# Reading a Nanobody Interface, Residue by Residue

The target is a DUF3846 domain-containing protein from Eubacteriales.

Target sequence, numbered from its first residue: MNEKITVLLVEPGKYPKPIEIEDTLEAMQEVVGGDIEEYMPFDDEVAIICNEEGKMNGSQLNRAVYSKDKQILDVIAGKFFIAYAPFESESFLSMPKDLMKKYEDKFRYPEKFYKTPAGVEAKAYKPVSKDMER

Starting nanobody, also numbered straight through from its first residue: QVQLVESGGGLVQAGGSLRLSCAASGSTISLDYTGWYRQAPGKQRELVAAIIGPDITNYADSVKGRFTISRDNAKNTVYLQMNSLKPGDTAVYYCNLISFEDDTGYLYWGQGTQVTVSS

The predicted pose of the binder on its target:
């Protein structure tokens, strides 16, 4: 029986959603569309799993990662998912229920990115599509 | 579409200097949203320096006072001047750029240039 983990999928222009994936490198690569890269900008033991940079040029900006002062620290392009990555585990694990809800709320709304005289800014929006409703 | 090509990496002794270049080509290039990142073996990629607006730059704490990001808009090139290099600066250095088409942003990366600092 293939083991599955529940992770949080985040796509440009869509609400995030929990999905089940097989706990294999191949399944993770299929989600992000290529080789994977791990990014851990949060205090919680969660990892953003995204496409390895340099291989997906021209990817649409997806979501910003914000500091405690609400400033953009980084902008993630393309699809990514969030998985539980405690230091005692060599494998990614299913998101605990409380962390799943926390990160669903954090990434609730898709964002658009704008050039301004002060730099790049992001603005959340609700997508309008019957095929993208969540 | 945008292509980014880094150059200027190499082997240097501790205390030395290098200047990295990131040449951008393609349509509708703006260097107002560019950055330098580095990745050492076995470590996550980290931000080194970024231009995040026409007059705004950011630096990682580990490089402040030693590294300077700059740009030449006429040449579509972003630079990273690296002084007082330490063995801990050894990494592959990548540049990136955000390009905007209408109200949609797109991220582009270079292929990287190796910097090796020997003691």
């Amino acid at each position: 029986m293939n083991e599955k983990i529940t992770v949080l999928l985040v796509e440009p222009g869509k609400y995030p959603k929990p999905i089940e994936i097989e706990d294999t490198l191949e399944a993770m690569q299929e989600v992000v569309g290529g080789d994977i890269e791990e990014y851990m900008p949060f205090d919680d033991e969660v990892a953003i799993i995204c496409n390895e940079e340099g291989k997906m040029n021209g990817s649409q900006l997806n979501r910003a990662v914000y500091s405690k002062d609400k400033q953009i620290l980084d902008v993630i392009a393309g699809k990514f998912f969030i998985a539980y990555a405690p230091f005692e585990s060599e494998s990614f694990l299913s998101m605990p229920k409380d962390l799943m809800k926390k990160y669903e709320d954090k990434f609730r709304y898709p964002e658009k990115f704008y050039k301004t005289p002060a730099g790049v800014e992001a603005k959340a929006y609700k997508p309008v599509s019957k095929d993208m409703e969540r | 579409q945008v292509q980014l090509v880094e150059s200027g990496g190499g082997l240097v002794q501790a205390g030395g200097s290098l200047r990295l270049s990131c040449a951008a080509s393609g349509s509708t290039i703006s260097l107002d949203y560019t950055g330098w990142y580095r990745q050492a073996p076995g470590k996550q990629r980290e931000l080194v320096a970024a231009i995040i607006g026409p007059d705004i730059t950011n630096y990682a704490d580990s490089v402040k006072g030693r590294f300077t990001i700059s740009r030449d808009n006429a040449k579509n090139t972003v630079y990273l001047q690296m002084n007082s290099l330490k063995p801990g600066d050894t990494a592959v250095y990548y540049c990136n750029l955000i390009s905007f088409e209408d109200d949609t942003g797109y991220l582009y990366w270079g292929q990287g240039t190796q910097v090796t600092v020997s003691s």

Every structure described here, and every verdict on binding, came out of computation; none of it was measured at the bench.

## CDR3 and the target's G58–Q60 strand

Step 1 made a single mutation in CDR3, L107A. It was computed to be unfavorable against the starting design, which therefore stayed the reference. In that design, L107 paired through its backbone with the target's G58 and S59, while its side chain packed against the target's A77. With alanine, the model no longer settled on a clear placement for the residue. Alanine is nonpolar too, but much smaller, so the likeliest loss was the side chain's packing against A77.

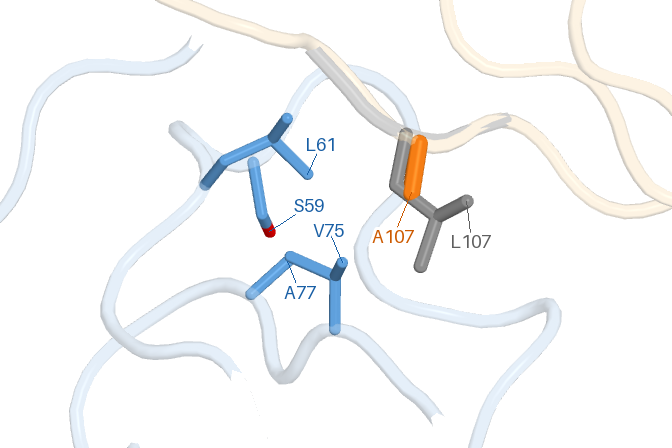
L107A, with the variant laid onto the earlier design's pose, near the target's S59, L61, V75 and A77; the old side chain is gray, the new one orange and the target blue. The close-ups each come from a single predicted structure, whose polar contacts are dashed; the text goes by what most predictions agree on, which may be fewer bonds.

Step 2 changed four CDR3 residues together: F100Y, T104V, Y106D and Y108D. The set was computed to be unfavorable, and the reference did not move. Before the change, F100 packed on the target's F113, Y114, K115 and V120, T104 on Q60, Y106 on G58 and Q60, and Y108 on N57 and G58. None of the four replacements kept a dependable position in the model. Two aromatic rings had been exchanged for small, charged aspartates, which probably weakened packing, but the set could not show which mutation mattered most.

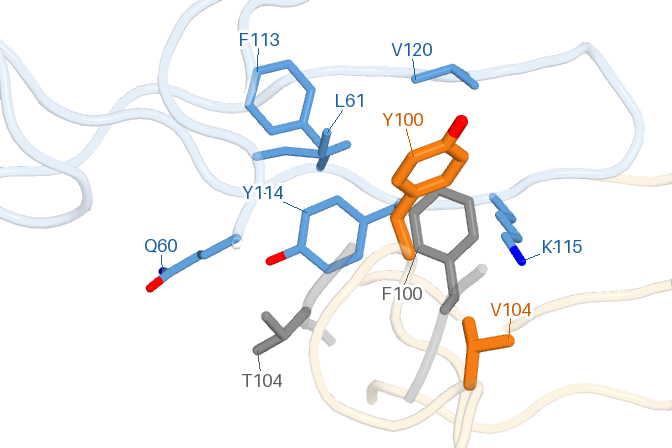
F100Y and T104V, drawn with the target's Q60, L61, F113, Y114, K115 and V120.

## CDR1 and the target's K115–V120 segment

Step 3 paired D32W in CDR1 with T104I in CDR3. Together they were computed to be favorable, and both were carried into a new reference. D32 had made no lasting contact with the target, whereas W32 packed on the target's K115, P117, A118 and G119. At position 104, isoleucine packed on Q60 just as threonine had. Elsewhere, Q39 gained a hydrogen bond to the target's E52, and the backbone of D103 gained one to K112, while Y33 gave up its packing on K115. The broad tryptophan surface probably helped, although the two mutations were never separated.

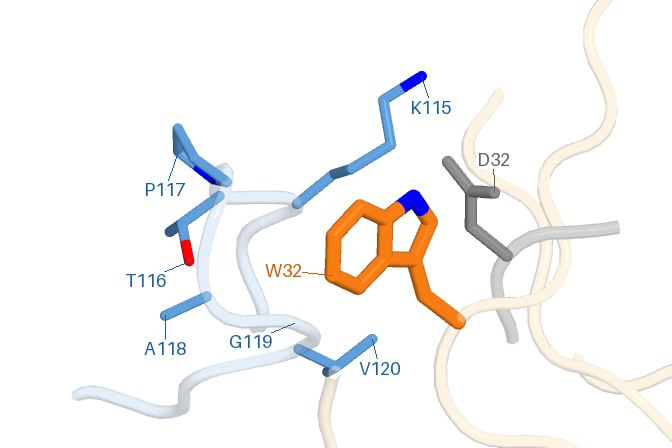
D32W beside the target's K115, T116, P117, A118, G119 and V120.

Step 4 combined Y33F in CDR1, G53D in CDR2, and D103E and Y106V in CDR3. This combination was computed to be unfavorable, so the step 3 design remained the reference. There, Y33 packed on the target's I72, D74, V75 and V120, and its side chain hydrogen-bonded to D74 and to the backbone of V75. G53 came only lightly against A118, D103 used its backbone to reach K112, and Y106 packed on G58 and Q60. The variant gave no clear view of the new residues. Phenylalanine has no hydroxyl with which to replace tyrosine's hydrogen bonds, a plausible cost among several that could not be told apart.

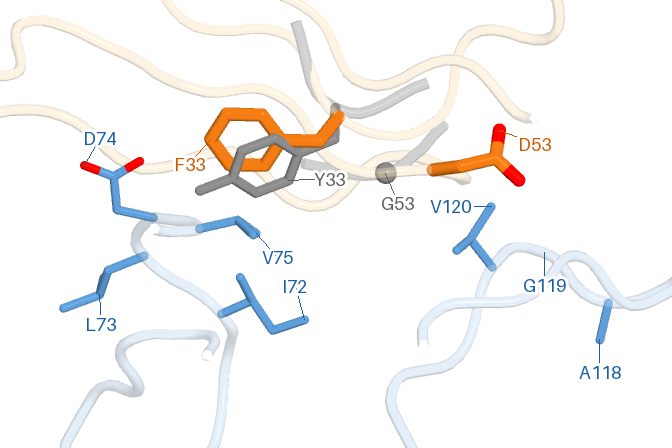
Y33F and G53D, shown with the target's I72, L73, D74, V75, A118, G119 and V120.

## I98 in CDR3, then CDR1 and CDR2

Step 5 tested I98T alone. The mutation was computed to be strongly unfavorable, and isoleucine was kept. I98 had packed on the target's L61 and V75, both nonpolar; the position of T98 could not be read with confidence. Threonine is smaller and more polar than isoleucine, so it was probably a poorer partner for those two side chains.

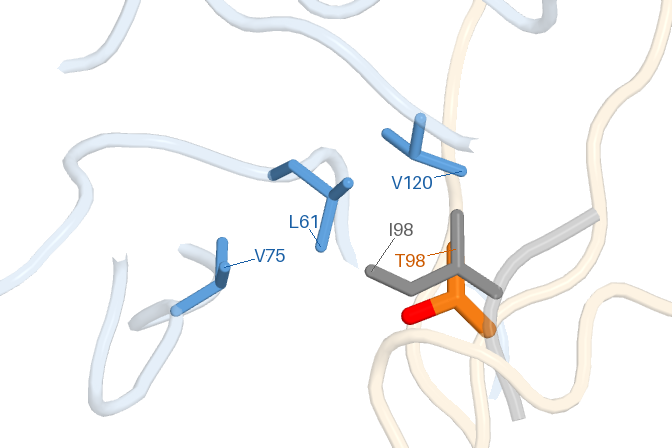
I98T near the target's L61, V75 and V120.

Step 6 brought together S30D and Y33N in CDR1 and P54E in CDR2. The trio was computed to be favorable, and all three mutations joined the reference. S30 had only grazed the target's K115, but D30 formed a salt bridge with it, as opposite charges would suggest. N33 kept packing on V120 while losing tyrosine's other contacts. At position 54, packing moved from A118 to P117, and the backbone now paired with P117 as well. W32 gained a side-chain hydrogen bond to the backbone of T116 but lost its packing on G119. Q39's bond to E52 and I98's packing on V75 also disappeared. The gain belonged to the trio, not to any one member.

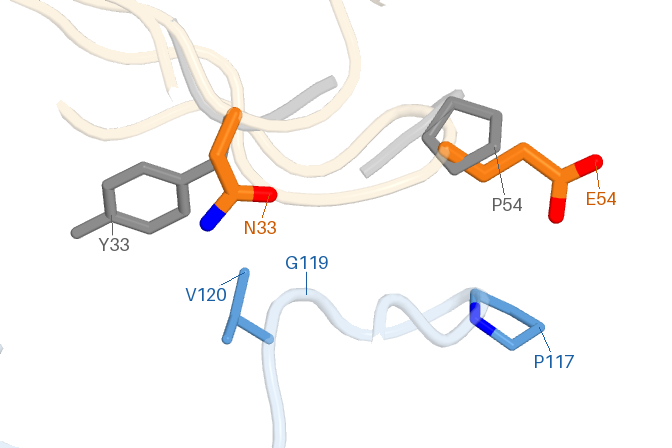
Y33N and P54E, with the old binder laid onto the new pose, near the target's P117, G119 and V120.

## Y108 and the target's N57–G58 stretch

Step 7 replaced a single CDR3 residue, Y108K. The result was computed to be strongly unfavorable, leaving the reference as it was. Y108 had packed on the target's N57 and G58. K108 kept only a slight contact with N57, and the whole predicted pose shifted. Lysine is long but has no aromatic ring, so it probably could not replace the flat surface that tyrosine had offered.

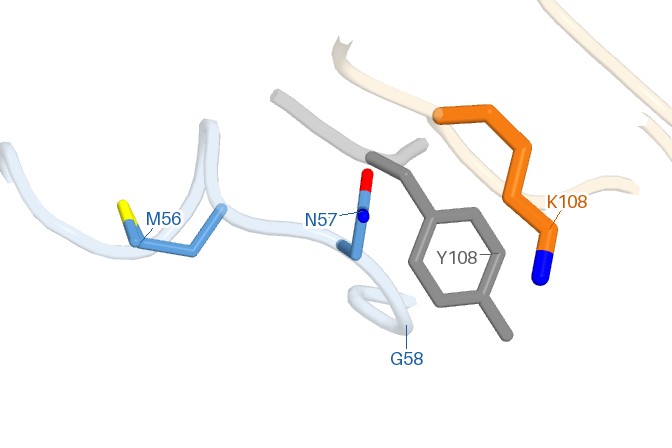
Y108K beside the target's M56, N57 and G58.

## CDR1 and CDR2 around the target's P117

Step 8 joined W32P in CDR1, I52L in CDR2, and S99G and D103G in CDR3. As a group they were computed to be strongly unfavorable, and none was kept. In the reference, W32 packed on the target's K115, T116 and P117, with its side chain also bonded to the backbone of T116. I52 lightly met A118 and G119, D103 did the same with K112 and F113, and S99 had no lasting contact. The new residues had no reliable placement. Proline lacks tryptophan's large aromatic surface, a likely contributor, but the other three changes were mixed in with it.

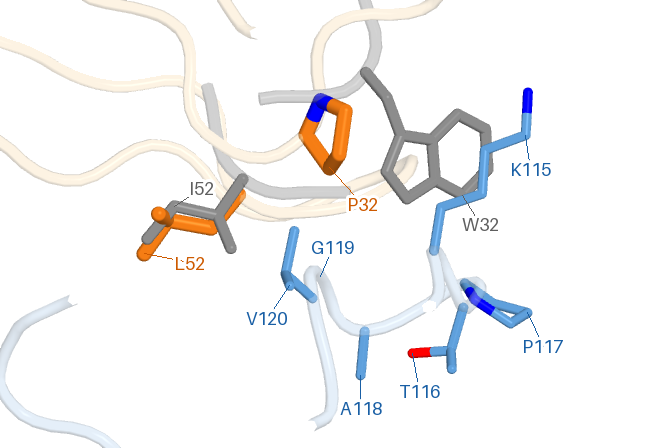
W32P and I52L, with the variant laid onto the earlier design's pose, near the target's K115, T116, P117, A118, G119 and V120.

Step 9 put E54R and I56V in CDR2 alongside F100L in CDR3. The combination was computed to be strongly unfavorable, so the reference held. E54 had paired with the target's P117 through its backbone and packed on it, I56 had lightly met A118, and F100 had packed on F113, Y114, K115 and V120. After the change, none of these positions was modelled clearly. Leucine is nonpolar like phenylalanine but has no ring, which may have cost some packing; the blame could not be divided among the three.

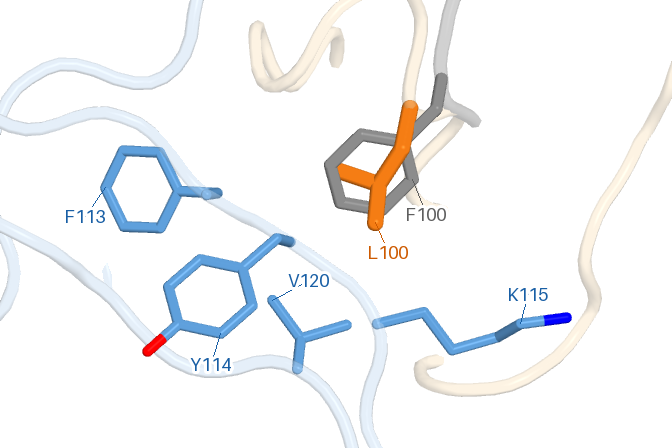
F100L near the target's F113, Y114, K115 and V120.

## F100 and its CDR3 neighbors

Step 10 isolated F100Y, a mutation that had appeared earlier only in a group. On its own, it was computed to be strongly unfavorable, and phenylalanine stayed. F100's contacts were again with the target's F113, Y114, K115 and V120, and Y100 had no trustworthy position. The two residues differ by one hydroxyl, so the added polarity was probably unwelcome in this largely nonpolar contact.

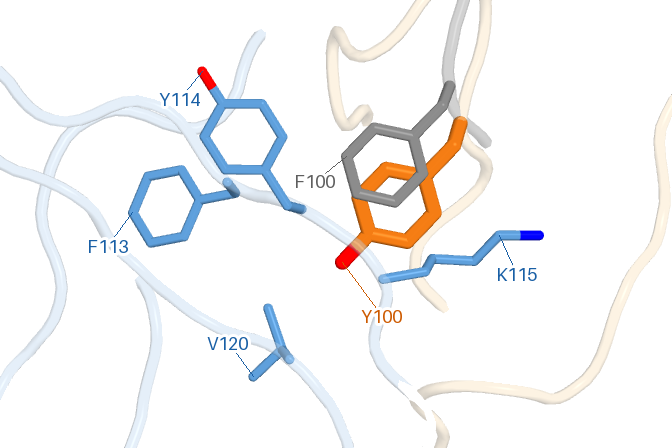
F100Y beside the target's F113, Y114, K115 and V120.

Step 11 applied D30S in CDR1 together with F100H, I104V and L107F in CDR3. The set was computed to be strongly unfavorable and was dropped. It altered D30, which held the salt bridge with the target's K115; F100, with its broad packing; I104, which packed on Q60; and L107, which paired with S59 and packed on A77. The model placed none of the replacements securely. Serine carries no charge and could not have restored the salt bridge, but whether that weighed more than the CDR3 changes remained unknown.

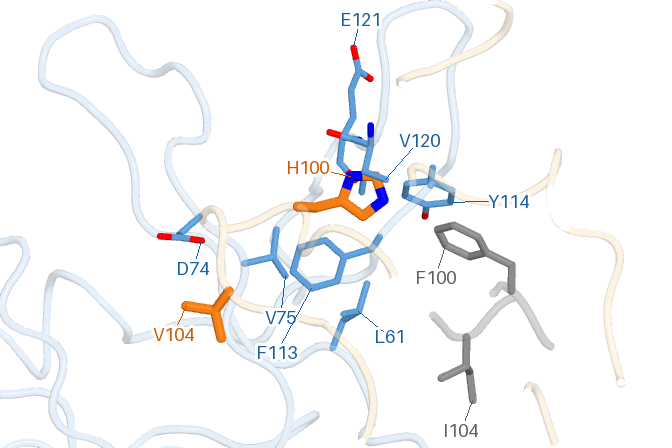
F100H and I104V, with the variant laid onto the earlier design's pose, near the target's L61, D74, V75, F113, Y114, V120 and E121.

Step 12 grouped E54L in CDR2 with D103E and G105Y in CDR3. This group, too, was computed to be strongly unfavorable, and the reference was unchanged. E54 had paired with and packed on the target's P117, D103 had lightly met K112 and F113, and G105 had paired with L61 backbone to backbone. No clear arrangement of the new residues emerged. Tyrosine is far bulkier than glycine and may have disturbed the close approach to L61, though the other two mutations could have contributed.

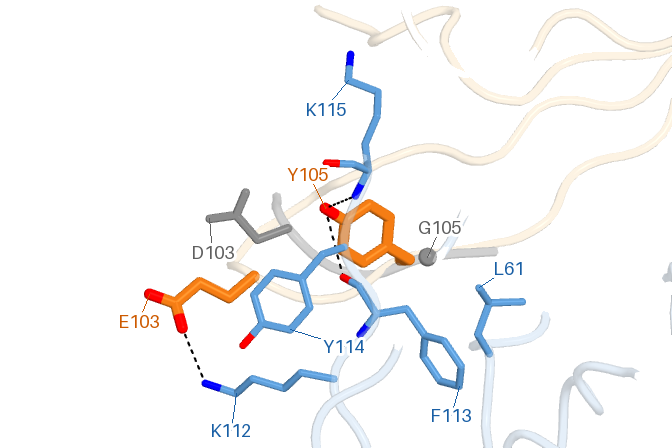
G105Y and D103E, drawn with the target's L61, K112, F113, Y114 and K115.

## G53 in CDR2

Step 13 tested G53D by itself. It was computed to be strongly unfavorable, and glycine was retained. G53 had made only light contact with the target's T116, P117, A118 and G119. D53 packed on P117, yet W32 lost both its packing there and its hydrogen bond to the backbone of T116, and F100 lost its packing on V120. Aspartate's extra bulk probably crowded a spot where glycine had left room.

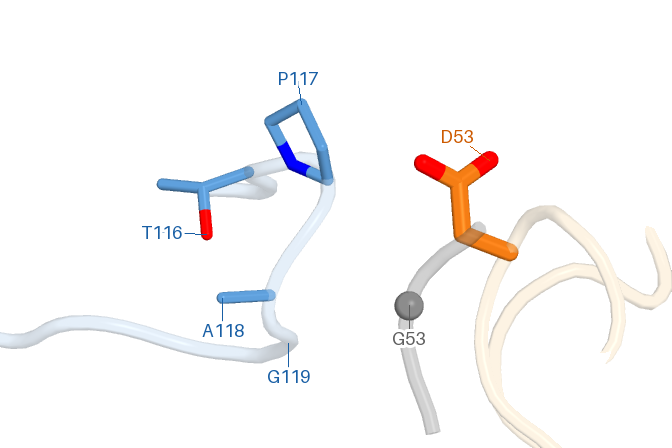
G53D beside the target's T116, P117, A118 and G119.

## The later part of CDR3, with CDR2

Step 14 combined I52V and I56N in CDR2 with L107V and Y108N in CDR3. The four were computed to be strongly unfavorable, and the reference survived. Many contacts did too: V52 still lightly met the target's A118 and G119, while V107 packed on A77 and paired with both G58 and S59. W109 even gained a backbone hydrogen bond to N57. Against that, N56 lost touch with the target, N108 only skimmed N57 and G58, and N33 no longer packed on V120. Asparagine's lack of an aromatic ring at 108 was a plausible weakness, but the design did not isolate it.

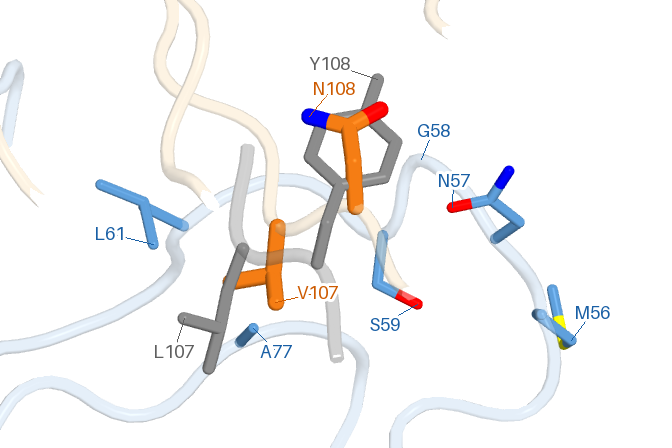
L107V and Y108N near the target's M56, N57, G58, S59, L61 and A77.

Step 15 changed two CDR3 residues, I98M and Y106V. The pair was computed to be strongly unfavorable, and neither was adopted. I98 had packed on the target's L61, and Y106 on S59 and Q60; the replacements could not be located with confidence. Valine offers much less surface than tyrosine, which may have thinned the packing at 106, although the methionine was never tested apart from it.

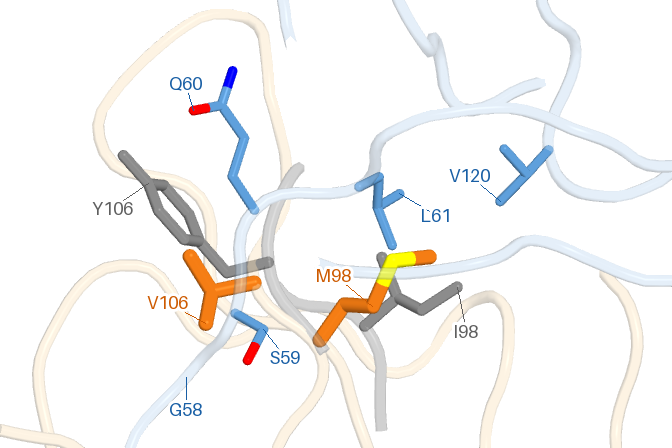
Y106V and I98M, with the variant laid onto the earlier design's pose, near the target's G58, S59, Q60, L61 and V120.

Step 16 returned to position 108 with one mutation, Y108V. It was computed to be strongly unfavorable, so tyrosine remained. Y108's packing on the target's N57 and G58 shrank to a light touch from V108, and both N33 and F100 lost their packing on V120. Valine is nonpolar but small and ringless, which probably left too little surface here.

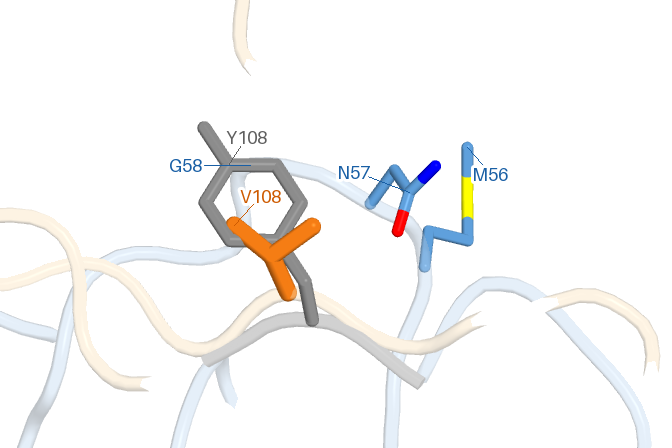
Y108V beside the target's M56, N57 and G58.

## CDR3 position 99

Step 17 made the single mutation S99N. It was computed to be favorable, and N99 entered the reference. Neither serine nor asparagine made a lasting contact with the target, and no other contact changed. The interface therefore offered no explanation.

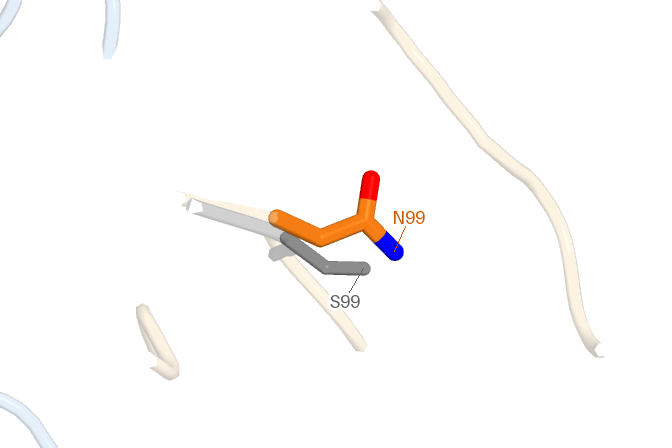
S99N, where no target residue lies close enough to be drawn.

## CDR1, CDR2 and CDR3 together

Step 18 gathered T28G in CDR1, I52A in CDR2, and E101R and L107M in CDR3. The group was computed to be favorable, and all four mutations were carried forward. Positions 28 and 101 lacked steady target contacts before and after, and A52 met A118 and G119 as lightly as I52 had. M107 kept the backbone pairing with the target's G58 and S59 and the packing on A77, and also packed on L61 and V75. W32 regained packing on G119 and added a hydrogen bond to its backbone, while I98 lost V120. Methionine's long, nonpolar side chain probably suited its wider contact, but the gain was shared by four mutations.

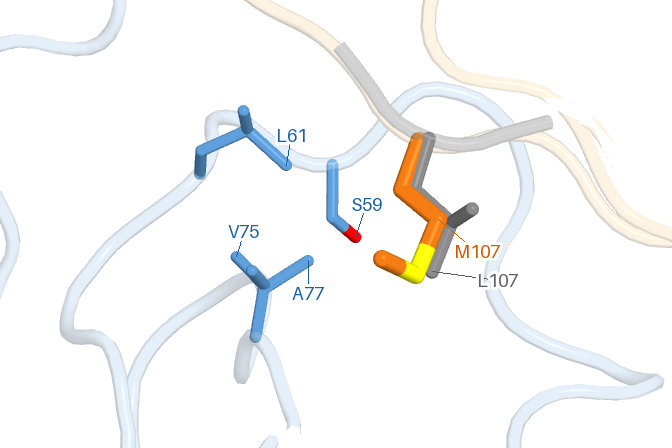
L107M near the target's S59, L61, V75 and A77.

## The complete interface

The step 18 design was the overall best, and it was computed to be strongly favorable relative to the starting nanobody.

Final nanobody sequence: QVQLVESGGGLVQAGGSLRLSCAASGSGIDLWNTGWYRQAPGKQRELVAAIAGEDITNYADSVKGRFTISRDNAKNTVYLQMNSLKPGDTAVYYCNLINFRDDIGYMYWGQGTQVTVSS

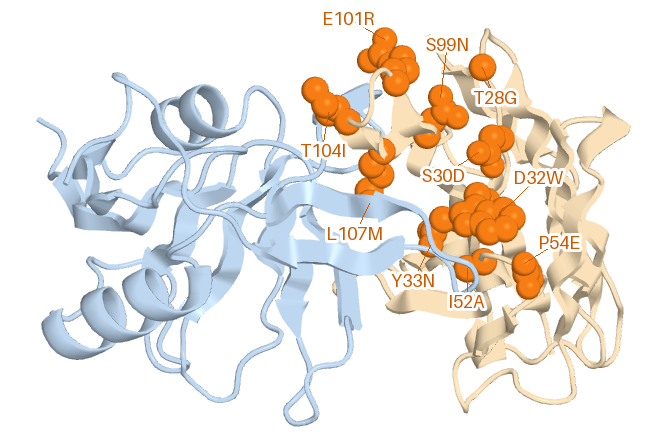
The whole final complex, with the target pale blue, the binder pale orange and the side chains that differ from the start as orange spheres.

## What this target wants from a binder

The predictions favored a CDR3 rich in nonpolar and aromatic side chains. The firmest lessons came from mutations tested alone. Position 100 called for phenylalanine against the target's F113, Y114, K115 and V120: tyrosine failed alone, and leucine and histidine failed in groups. Position 108 favored tyrosine on N57 and G58, since neither lysine nor valine could stand in. Position 98 favored isoleucine near L61 over threonine. Position 107 needed more than alanine; leucine served well, and methionine arrived in a favorable group.

In CDR1, W32 covered the K115–G119 region and D30 offered K115 a negative charge. In CDR2, E54 met P117. All three arrived in favorable groups, so their individual worth was less certain. G53 was best left small, as aspartate there was unfavorable alone. Y106, G105 and D103 were changed only within unfavorable groups, which made keeping them prudent rather than proven.

What the predictions advised against was trading CDR3's large nonpolar or aromatic contacts for small or polar ones, or adding bulk at G53. N99 added a caution: a mutation could be favorable without touching the target at all.